# Fitting a nanobody to a bacterial DUF1651 protein

How does a binder grip a surface that is both charged and greasy? This site on a bacterial DUF1651 domain-containing protein combines an arginine-rich strand, a helix bearing threonine and methionine, and a cluster of glutamines. A partner has to cover the nonpolar parts without stranding the polar groups that it takes away from water.

The target sequence: MPRLRPDSKRLPDIPGGEGWLSNELQQQLVHFQSAGNSADGELIALRTFQWTPPYPPVPLSRRRMLRHQAIDTWDTMREAGWQRCYPPVR

The starting nanobody: EVQLVESGGGVVQPGGSLRLSCAASGFTFSVAAMEWVRQAPGKGPEWVSSISNRGGSTLYADSVKGRFTISRDNSKNTLYLQMNSLRPEDTALYYCARAMIPFKYVIDINFWYSSQGTLVTVSS

Predicted complex (target, then binder):
Amino acid sequence: MPRLRPDSKRLPDIPGGEGWLSNELQQQLVHFQSAGNSADGELIALRTFQWTPPYPPVPLSRRRMLRHQAIDTWDTMREAGWQRCYPPVR
Amino acid sequence: EVQLVESGGGVVQPGGSLRLSCAASGFTFSVAAMEWVRQAPGKGPEWVSSISNRGGSTLYADSVKGRFTISRDNSKNTLYLQMNSLRPEDTALYYCARAMIPFKYVIDINFWYSSQGTLVTVSS
Repeated sequence: MPRLRPDSKRLPDIPGGEGWLSNELQQQLVHFQSAGNSADGELIALRTFQWTPPYPPVPLSRRRMLRHQAIDTWDTMREAGWQRCYPPVR
Repeated sequence: EVQLVESGGGVVQPGGSLRLSCAASGFTFSVAAMEWVRQAPGKGPEWVSSISNRGGSTLYADSVKGRFTISRDNSKNTLYLQMNSLRPEDTALYYCARAMIPFKYVIDINFWYSSQGTLVTVSS
């Protein structure tokens, strides 16, 4: 799997500036990735997928928020049992 | 296989009420936060409301606060949206979806729909 390069402006737990969380009980996968900038700061896109390995992820939704909101969301998801994972293989 | 089936839409006059249902299967409903999203003709998807897995936390878009109530019955694997004081601008296809948590930080949203939704038409 490709590793992302470190980026100090990205989410705190992920080298290279993006991150993935999965939840086996919910059979879901979420990708956090920079999505450009707004007047209020950097935007982060959260892409949600249905994911039941070994099948490939299937897109469900995409939403955008400010970086500090995305960090709050990431932390809340980790506390709710979502786990970091590497990008899914094909 | 995950399935979400919406029902309860219809034609109603302004000021009227409808209750939408969403039957869920193929996943453990009681551990998933849920949400309603709507799409009016010629517009993009709009987030409406979210509810936590146990129902203790609910969130609403400003356009529906005070008029819509989201709820769930985990024993029946069913999500609900009670819509009161309906307005013509509430006319849309309504879809339910799984959420990771209840979100309130939503600048915009785009959905890959897996169901046909349920149509709500508010007109005189």

Numbering runs sequentially along each chain and follows no antibody scheme. None of these binders has been made or tested, so all structures and binding effects are computed predictions.

In the starting model, the nanobody's third binding loop, CDR3, pairs backbone to backbone with the target strand from Leu60 to Arg64 and also reaches the helix. Each trial makes one substitution in the nanobody and compares the variant with the running best, initially the starting design.

## The helix face and the strand edge

I101S replaces the binder's Ile101, which rests against Thr73, Thr76 and Met77 on the target helix. Is this variant worth pursuing for binding? No, it is predicted to bind far worse. The model finds no reliable placement for it. Serine is small and polar, and probably leaves uncovered the nonpolar surface that isoleucine shields.

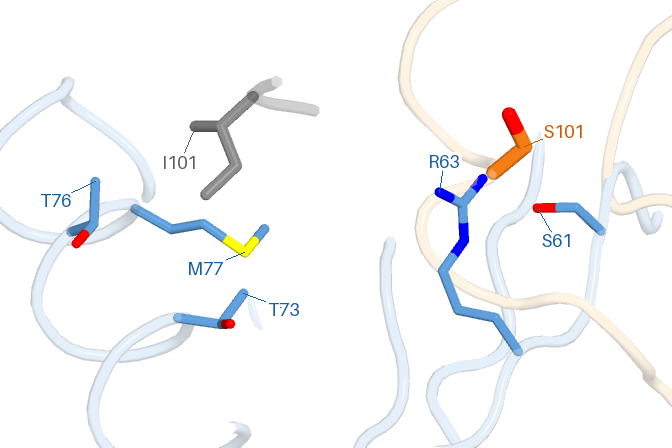
I101S laid onto the earlier pose, with the old side chain gray, the new one orange, and target Ser61, Arg63, Thr73, Thr76 and Met77 blue. In every panel, a dashed line is a polar contact in that particular model; the discussion ignores those that don't recur across predictions.

F111N exchanges a ring lying against target Ser61 for a short amide. Would the variant bind less well than the running best? Yes, the prediction is far poorer. With no trustworthy structure to inspect, a reasonable inference is that this position needs more nonpolar bulk than asparagine supplies.

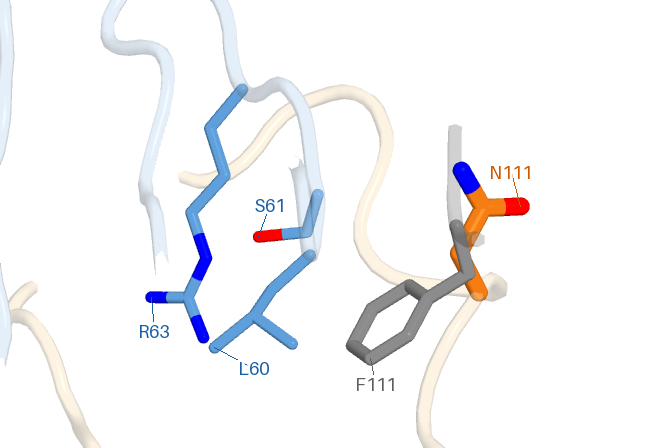
F111N beside target Leu60, Ser61 and Arg63.

D108N removes the charge from binder Asp108, which meets target Arg64 through a salt bridge, close packing and a backbone hydrogen bond. Does predicted binding go up, go down or stay flat? Down, and steeply. The complex becomes uncertain. Losing the salt bridge is a tempting explanation, but one substitution cannot establish that the charge is required.

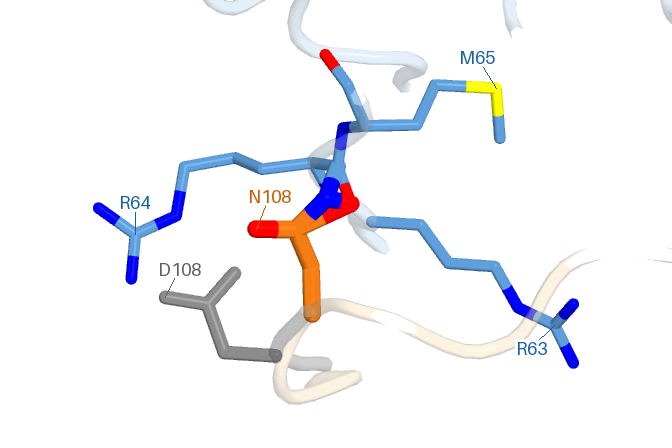
D108N with target Arg63, Arg64 and Met65.

V106R puts a long, positive side chain where the binder's valine only grazes target Arg64. Is this one worth following up? No, its computed binding is much weaker. No dependable pose emerges, perhaps because the new arginine is repelled by a strand already rich in positive charge.

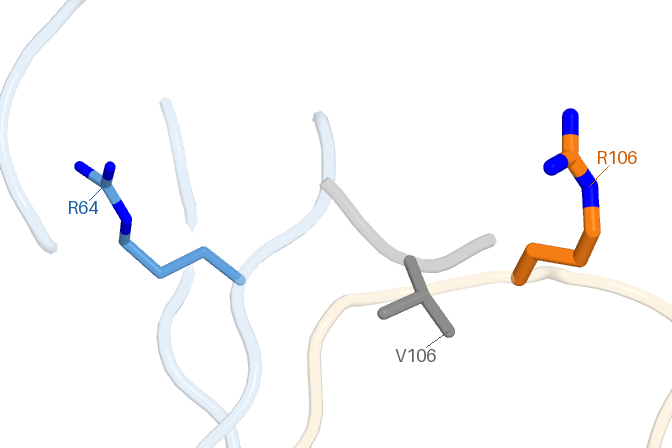
V106R superimposed on the earlier pose, near target Arg64.

E35N shortens and neutralizes the binder's Glu35, which reaches from outside CDR3 to form a salt bridge with target Arg63. Should we expect weaker binding than the running best offers? Yes, it is predicted to be weaker. The variant's position is unresolved, but asparagine probably lacks both the reach and the charge to hold that arginine.

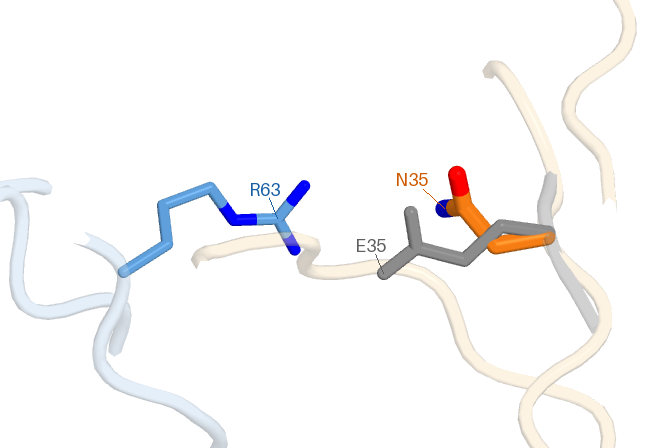
E35N laid onto the earlier pose, with target Arg63.

D108S returns to the aspartate paired with target Arg64 and installs a small hydroxyl side chain. Up, down or flat? Predicted binding is about flat, so the starting design remains the running best. Ser108 keeps the backbone bond and offers Arg64 a hydrogen bond in place of the salt bridge, while binder Ile107 gains contact with target Leu66. The charge therefore seems dispensable, and the contacts do not explain why asparagine fares so much worse.

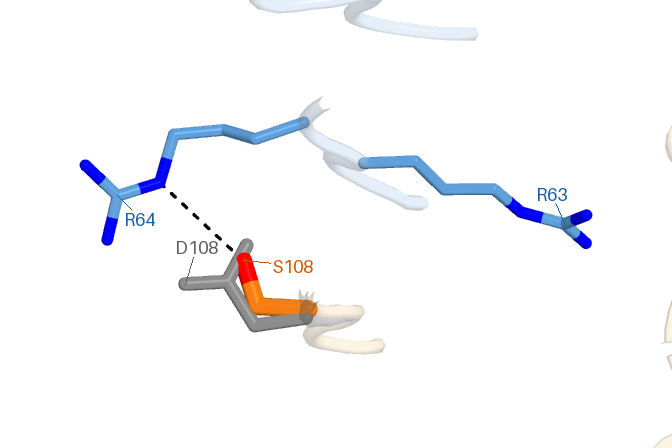
D108S next to target Arg63 and Arg64.

## Along CDR3, from its base to the helix and strand

A99L enlarges an alanine near the base of CDR3 that makes only glancing contact with target Gln26. Does the variant merit pursuit? No, the model has it binding worse. It yields no convincing complex. Leucine may crowd its neighbours and disturb the loop, since little contact with the target does not guarantee spare room.

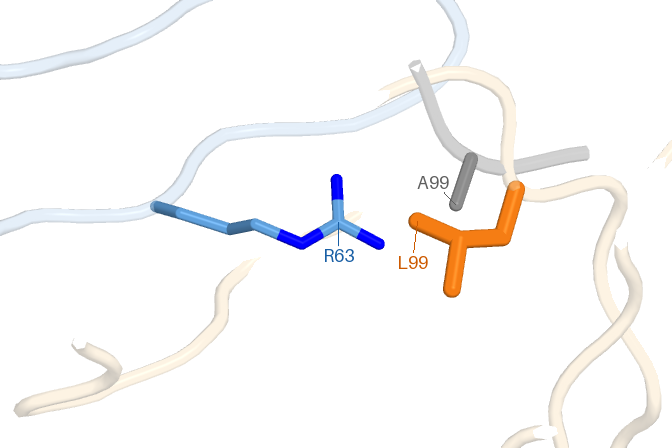
A99L shown with target Arg63.

Y105E replaces a tyrosine that lies across target Met65, Gln69 and Asp72. Would this weaken binding relative to the running best? Yes, the predicted loss is large. The binding geometry is no longer clear. Glutamate gives up the broad ring and would bring a negative charge near Asp72, and either change could hurt.

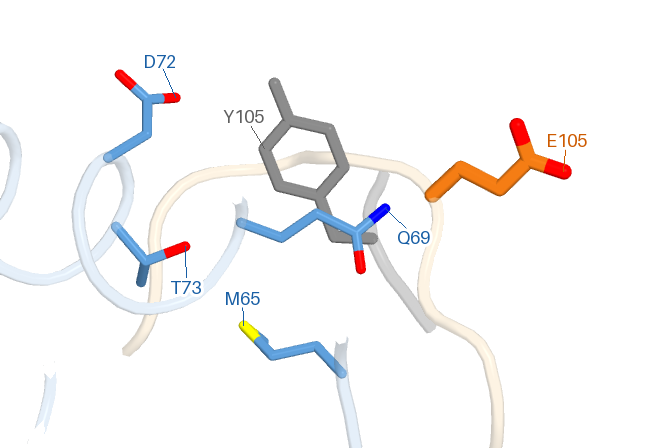
Y105E among target Met65, Gln69, Asp72 and Thr73.

I101L moves the branch point of the side chain that covers target Thr73, Thr76 and Met77. Which way does modelled binding move, if at all? It stays roughly level, and the substitution is not kept. Leu101 concentrates its packing on Met77. Set beside the serine result, this suggests that hydrophobic cover for the methionine matters more than the exact branching.

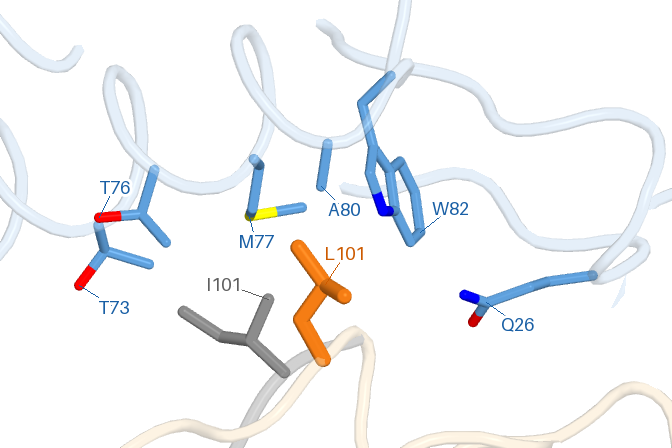
I101L with target Gln26, Thr73, Thr76, Met77, Ala80 and Trp82.

I109W puts the largest side chain in place of an isoleucine that leans on target Arg63. Is it a promising route to better binding? No, it is expected to bind worse. The model cannot settle on a pose. Tryptophan often stacks well on arginine, but within this paired stretch of backbone it may be too bulky.

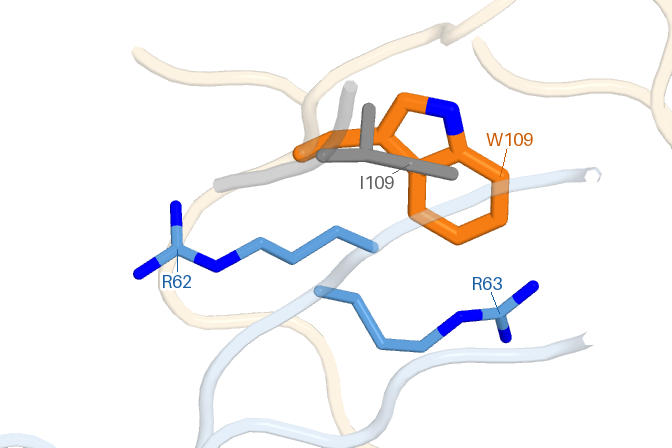
I109W alongside target Arg62 and Arg63.

F103I trims a phenylalanine nestled among target Leu46, Arg63, Met65 and Thr73. Would the variant bind less well than the running best? No, it is predicted to bind better, and it becomes the new running best. Ile103 retains the contact with Thr73, and binder Ile107 now meets target Leu66. The smaller side chain may let the loop settle more comfortably, though the Leu66 contact also appears with D108S without any gain.

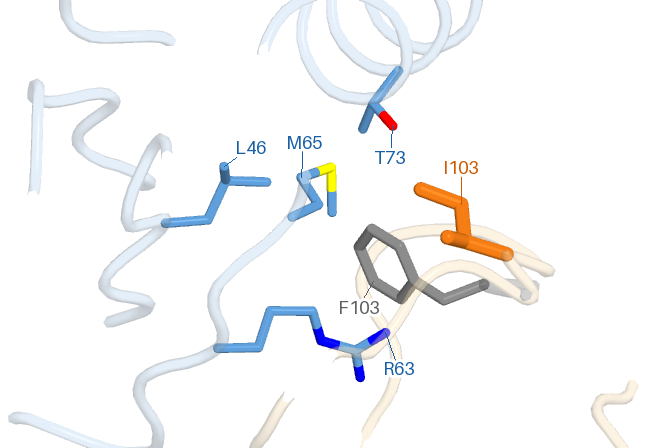
F103I surrounded by target Leu46, Arg63, Met65 and Thr73.

With F103I carried forward, binder Ile101 touches target Thr76 and Met77, and I101P turns it into proline. Does binding rise, fall or hold? In the prediction it falls sharply. No credible arrangement is found. Proline restricts the backbone, removes its amide hydrogen and has less reach than isoleucine or leucine, so both loop shape and packing may suffer.

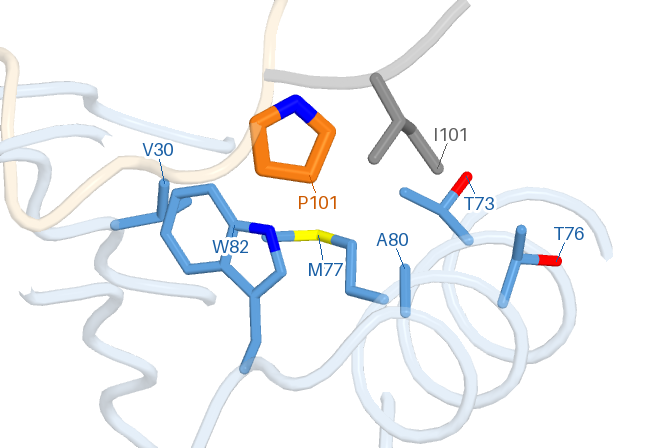
I101P overlaid on the earlier pose, with target Val30, Thr73, Thr76, Met77, Ala80 and Trp82.

## Opposite the target's Arg64

D108W swaps the aspartate that is hydrogen-bonded and salt-bridged to target Arg64 for a large aromatic group. Is the variant worth taking further? No, its modelled binding is worse. Its placement is too uncertain to reveal new contacts, but tryptophan plausibly fits poorly where compact aspartate and serine both serve.

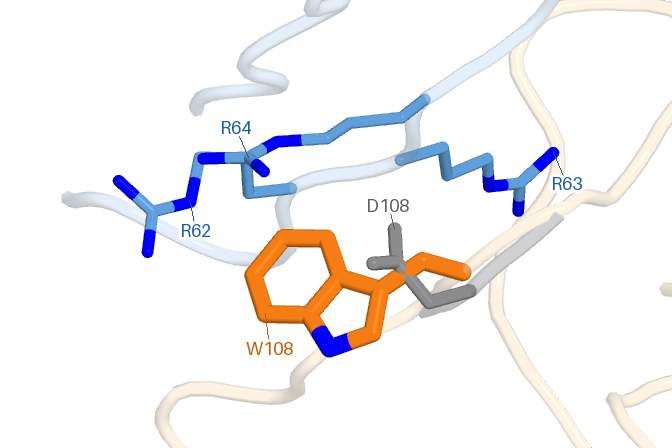
D108W facing target Arg62, Arg63 and Arg64.

D108Q replaces that same partner of target Arg64 with a longer, neutral amide. Would it bind more weakly than the running best? Yes, according to the prediction, so Asp108 stays. Gln108 preserves the backbone pairing and makes a further hydrogen bond to Arg64, but the salt bridge goes and binder Ile107 loses target Leu66. Serine manages without the charge, albeit before F103I, so the trouble may lie in how the amide fits.

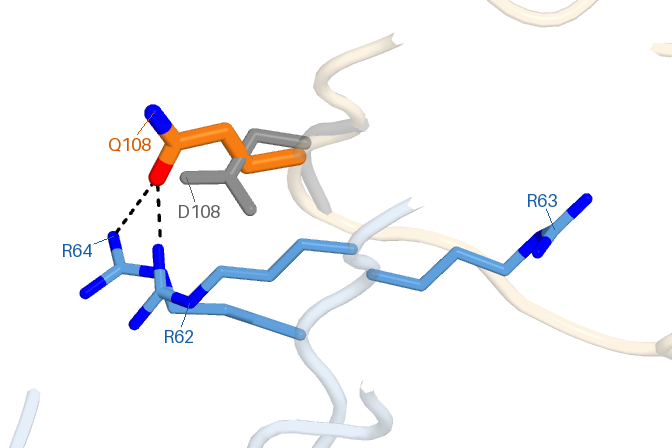
D108Q beside target Arg62, Arg63 and Arg64.

## Around the flanks of the site

A32N lies in the nanobody's first binding loop, CDR1, where alanine just brushes target Gln26. Is the effect on binding up, down or flat? Up, by a large predicted margin, and A32N joins F103I in the running best. Asn32 sits against Gln26 and hydrogen-bonds to target Gln28. Meanwhile binder Arg98 loses its packing against target Gln28 and Leu60, and binder Val2 also parts from Leu60. Amides can both donate and accept hydrogen bonds, so matching asparagine to these glutamines probably outweighs those losses.

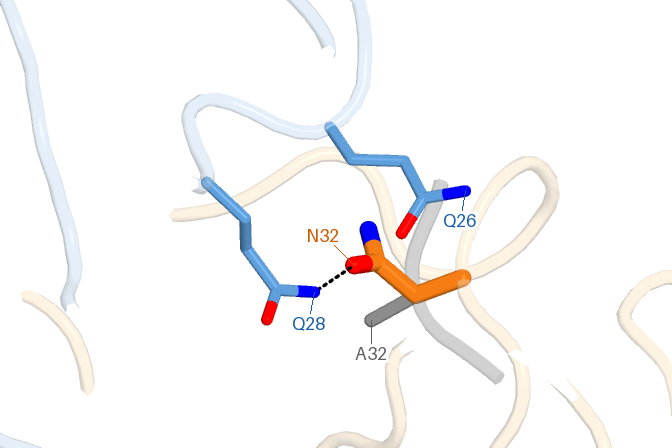
A32N with target Gln26 and Gln28.

F111I replaces the ring resting on target Ser61 with a smaller, branched hydrocarbon. Is this variant worth pursuing? Yes, it is predicted to bind better, and the running best takes on F111I as well. Ile111 only skims target Leu60 and Ser61, so direct contacts do not account for the gain. Given asparagine's poor showing, a nonpolar residue here may help support the binder's own loop.

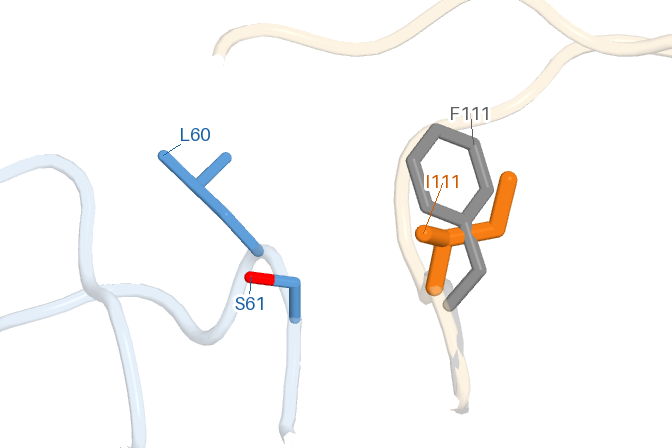
F111I near target Leu60 and Ser61.

Y105L changes the tyrosine that covers target Met65, Gln69 and Asp72 and, in the running best, also hydrogen-bonds to Asp72. Would the leucine variant hold the target less well? Yes, far less well in the model, and Tyr105 is retained. No well-defined complex results. Since glutamate also fares badly, the site probably favors tyrosine's flat ring, its hydroxyl or both.

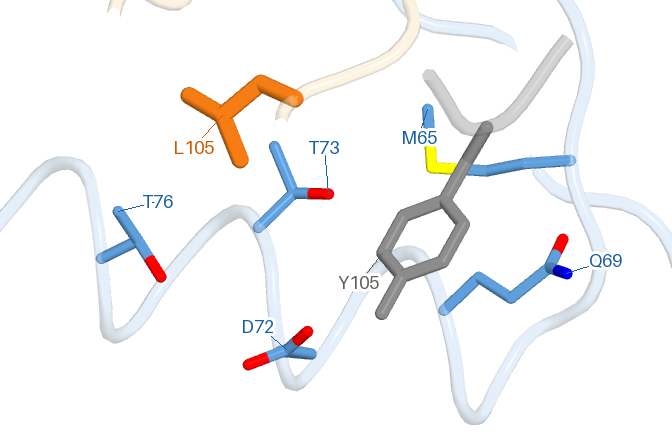
Y105L placed on the earlier pose, with target Met65, Gln69, Asp72, Thr73 and Thr76.

## The interface as a whole

The best design in this ranked series carries A32N, F103I and F111I, and is predicted to bind far better than the start, with a confidently modelled interface.

Its sequence: EVQLVESGGGVVQPGGSLRLSCAASGFTFSVNAMEWVRQAPGKGPEWVSSISNRGGSTLYADSVKGRFTISRDNSKNTLYLQMNSLRPEDTALYYCARAMIPIKYVIDINIWYSSQGTLVTVSS

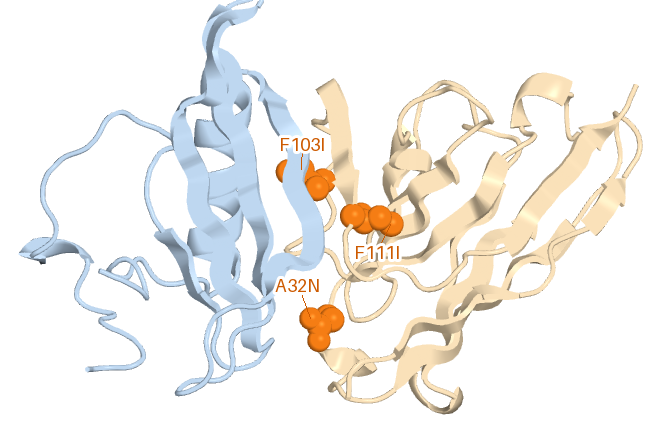
The final complex, with the target pale blue, the binder pale orange and the side chains that differ from the start as orange spheres.

The predictions favor a binder that pairs with the target strand, using the backbones of Ile107, Asp108, Asn110 and Trp112 to meet target Arg64, Arg62 and Leu60. Beside target Arg63, they prefer acidic Glu35 to asparagine and Ile109 to tryptophan. Binder position 108 does best with aspartate or serine, and worse with either amide or tryptophan.

Toward the helix, the models favor isoleucine or leucine at binder position 101 to cover target Met77, isoleucine over phenylalanine at 103, and tyrosine at 105. Binder Met100 lies against a hydrophobic patch including target Val30, Met77 and Trp82, although no trial varies it. On the flanks, the preferred binder residues are a hydrogen-bonding asparagine at 32 and a nonpolar isoleucine at 111.

In the binder, the predictions argue against serine or proline at 101, a small polar residue at 111, loss of the tyrosine at 105, added bulk at 99 or 109, and an arginine at 106 beside the target's own positive charges.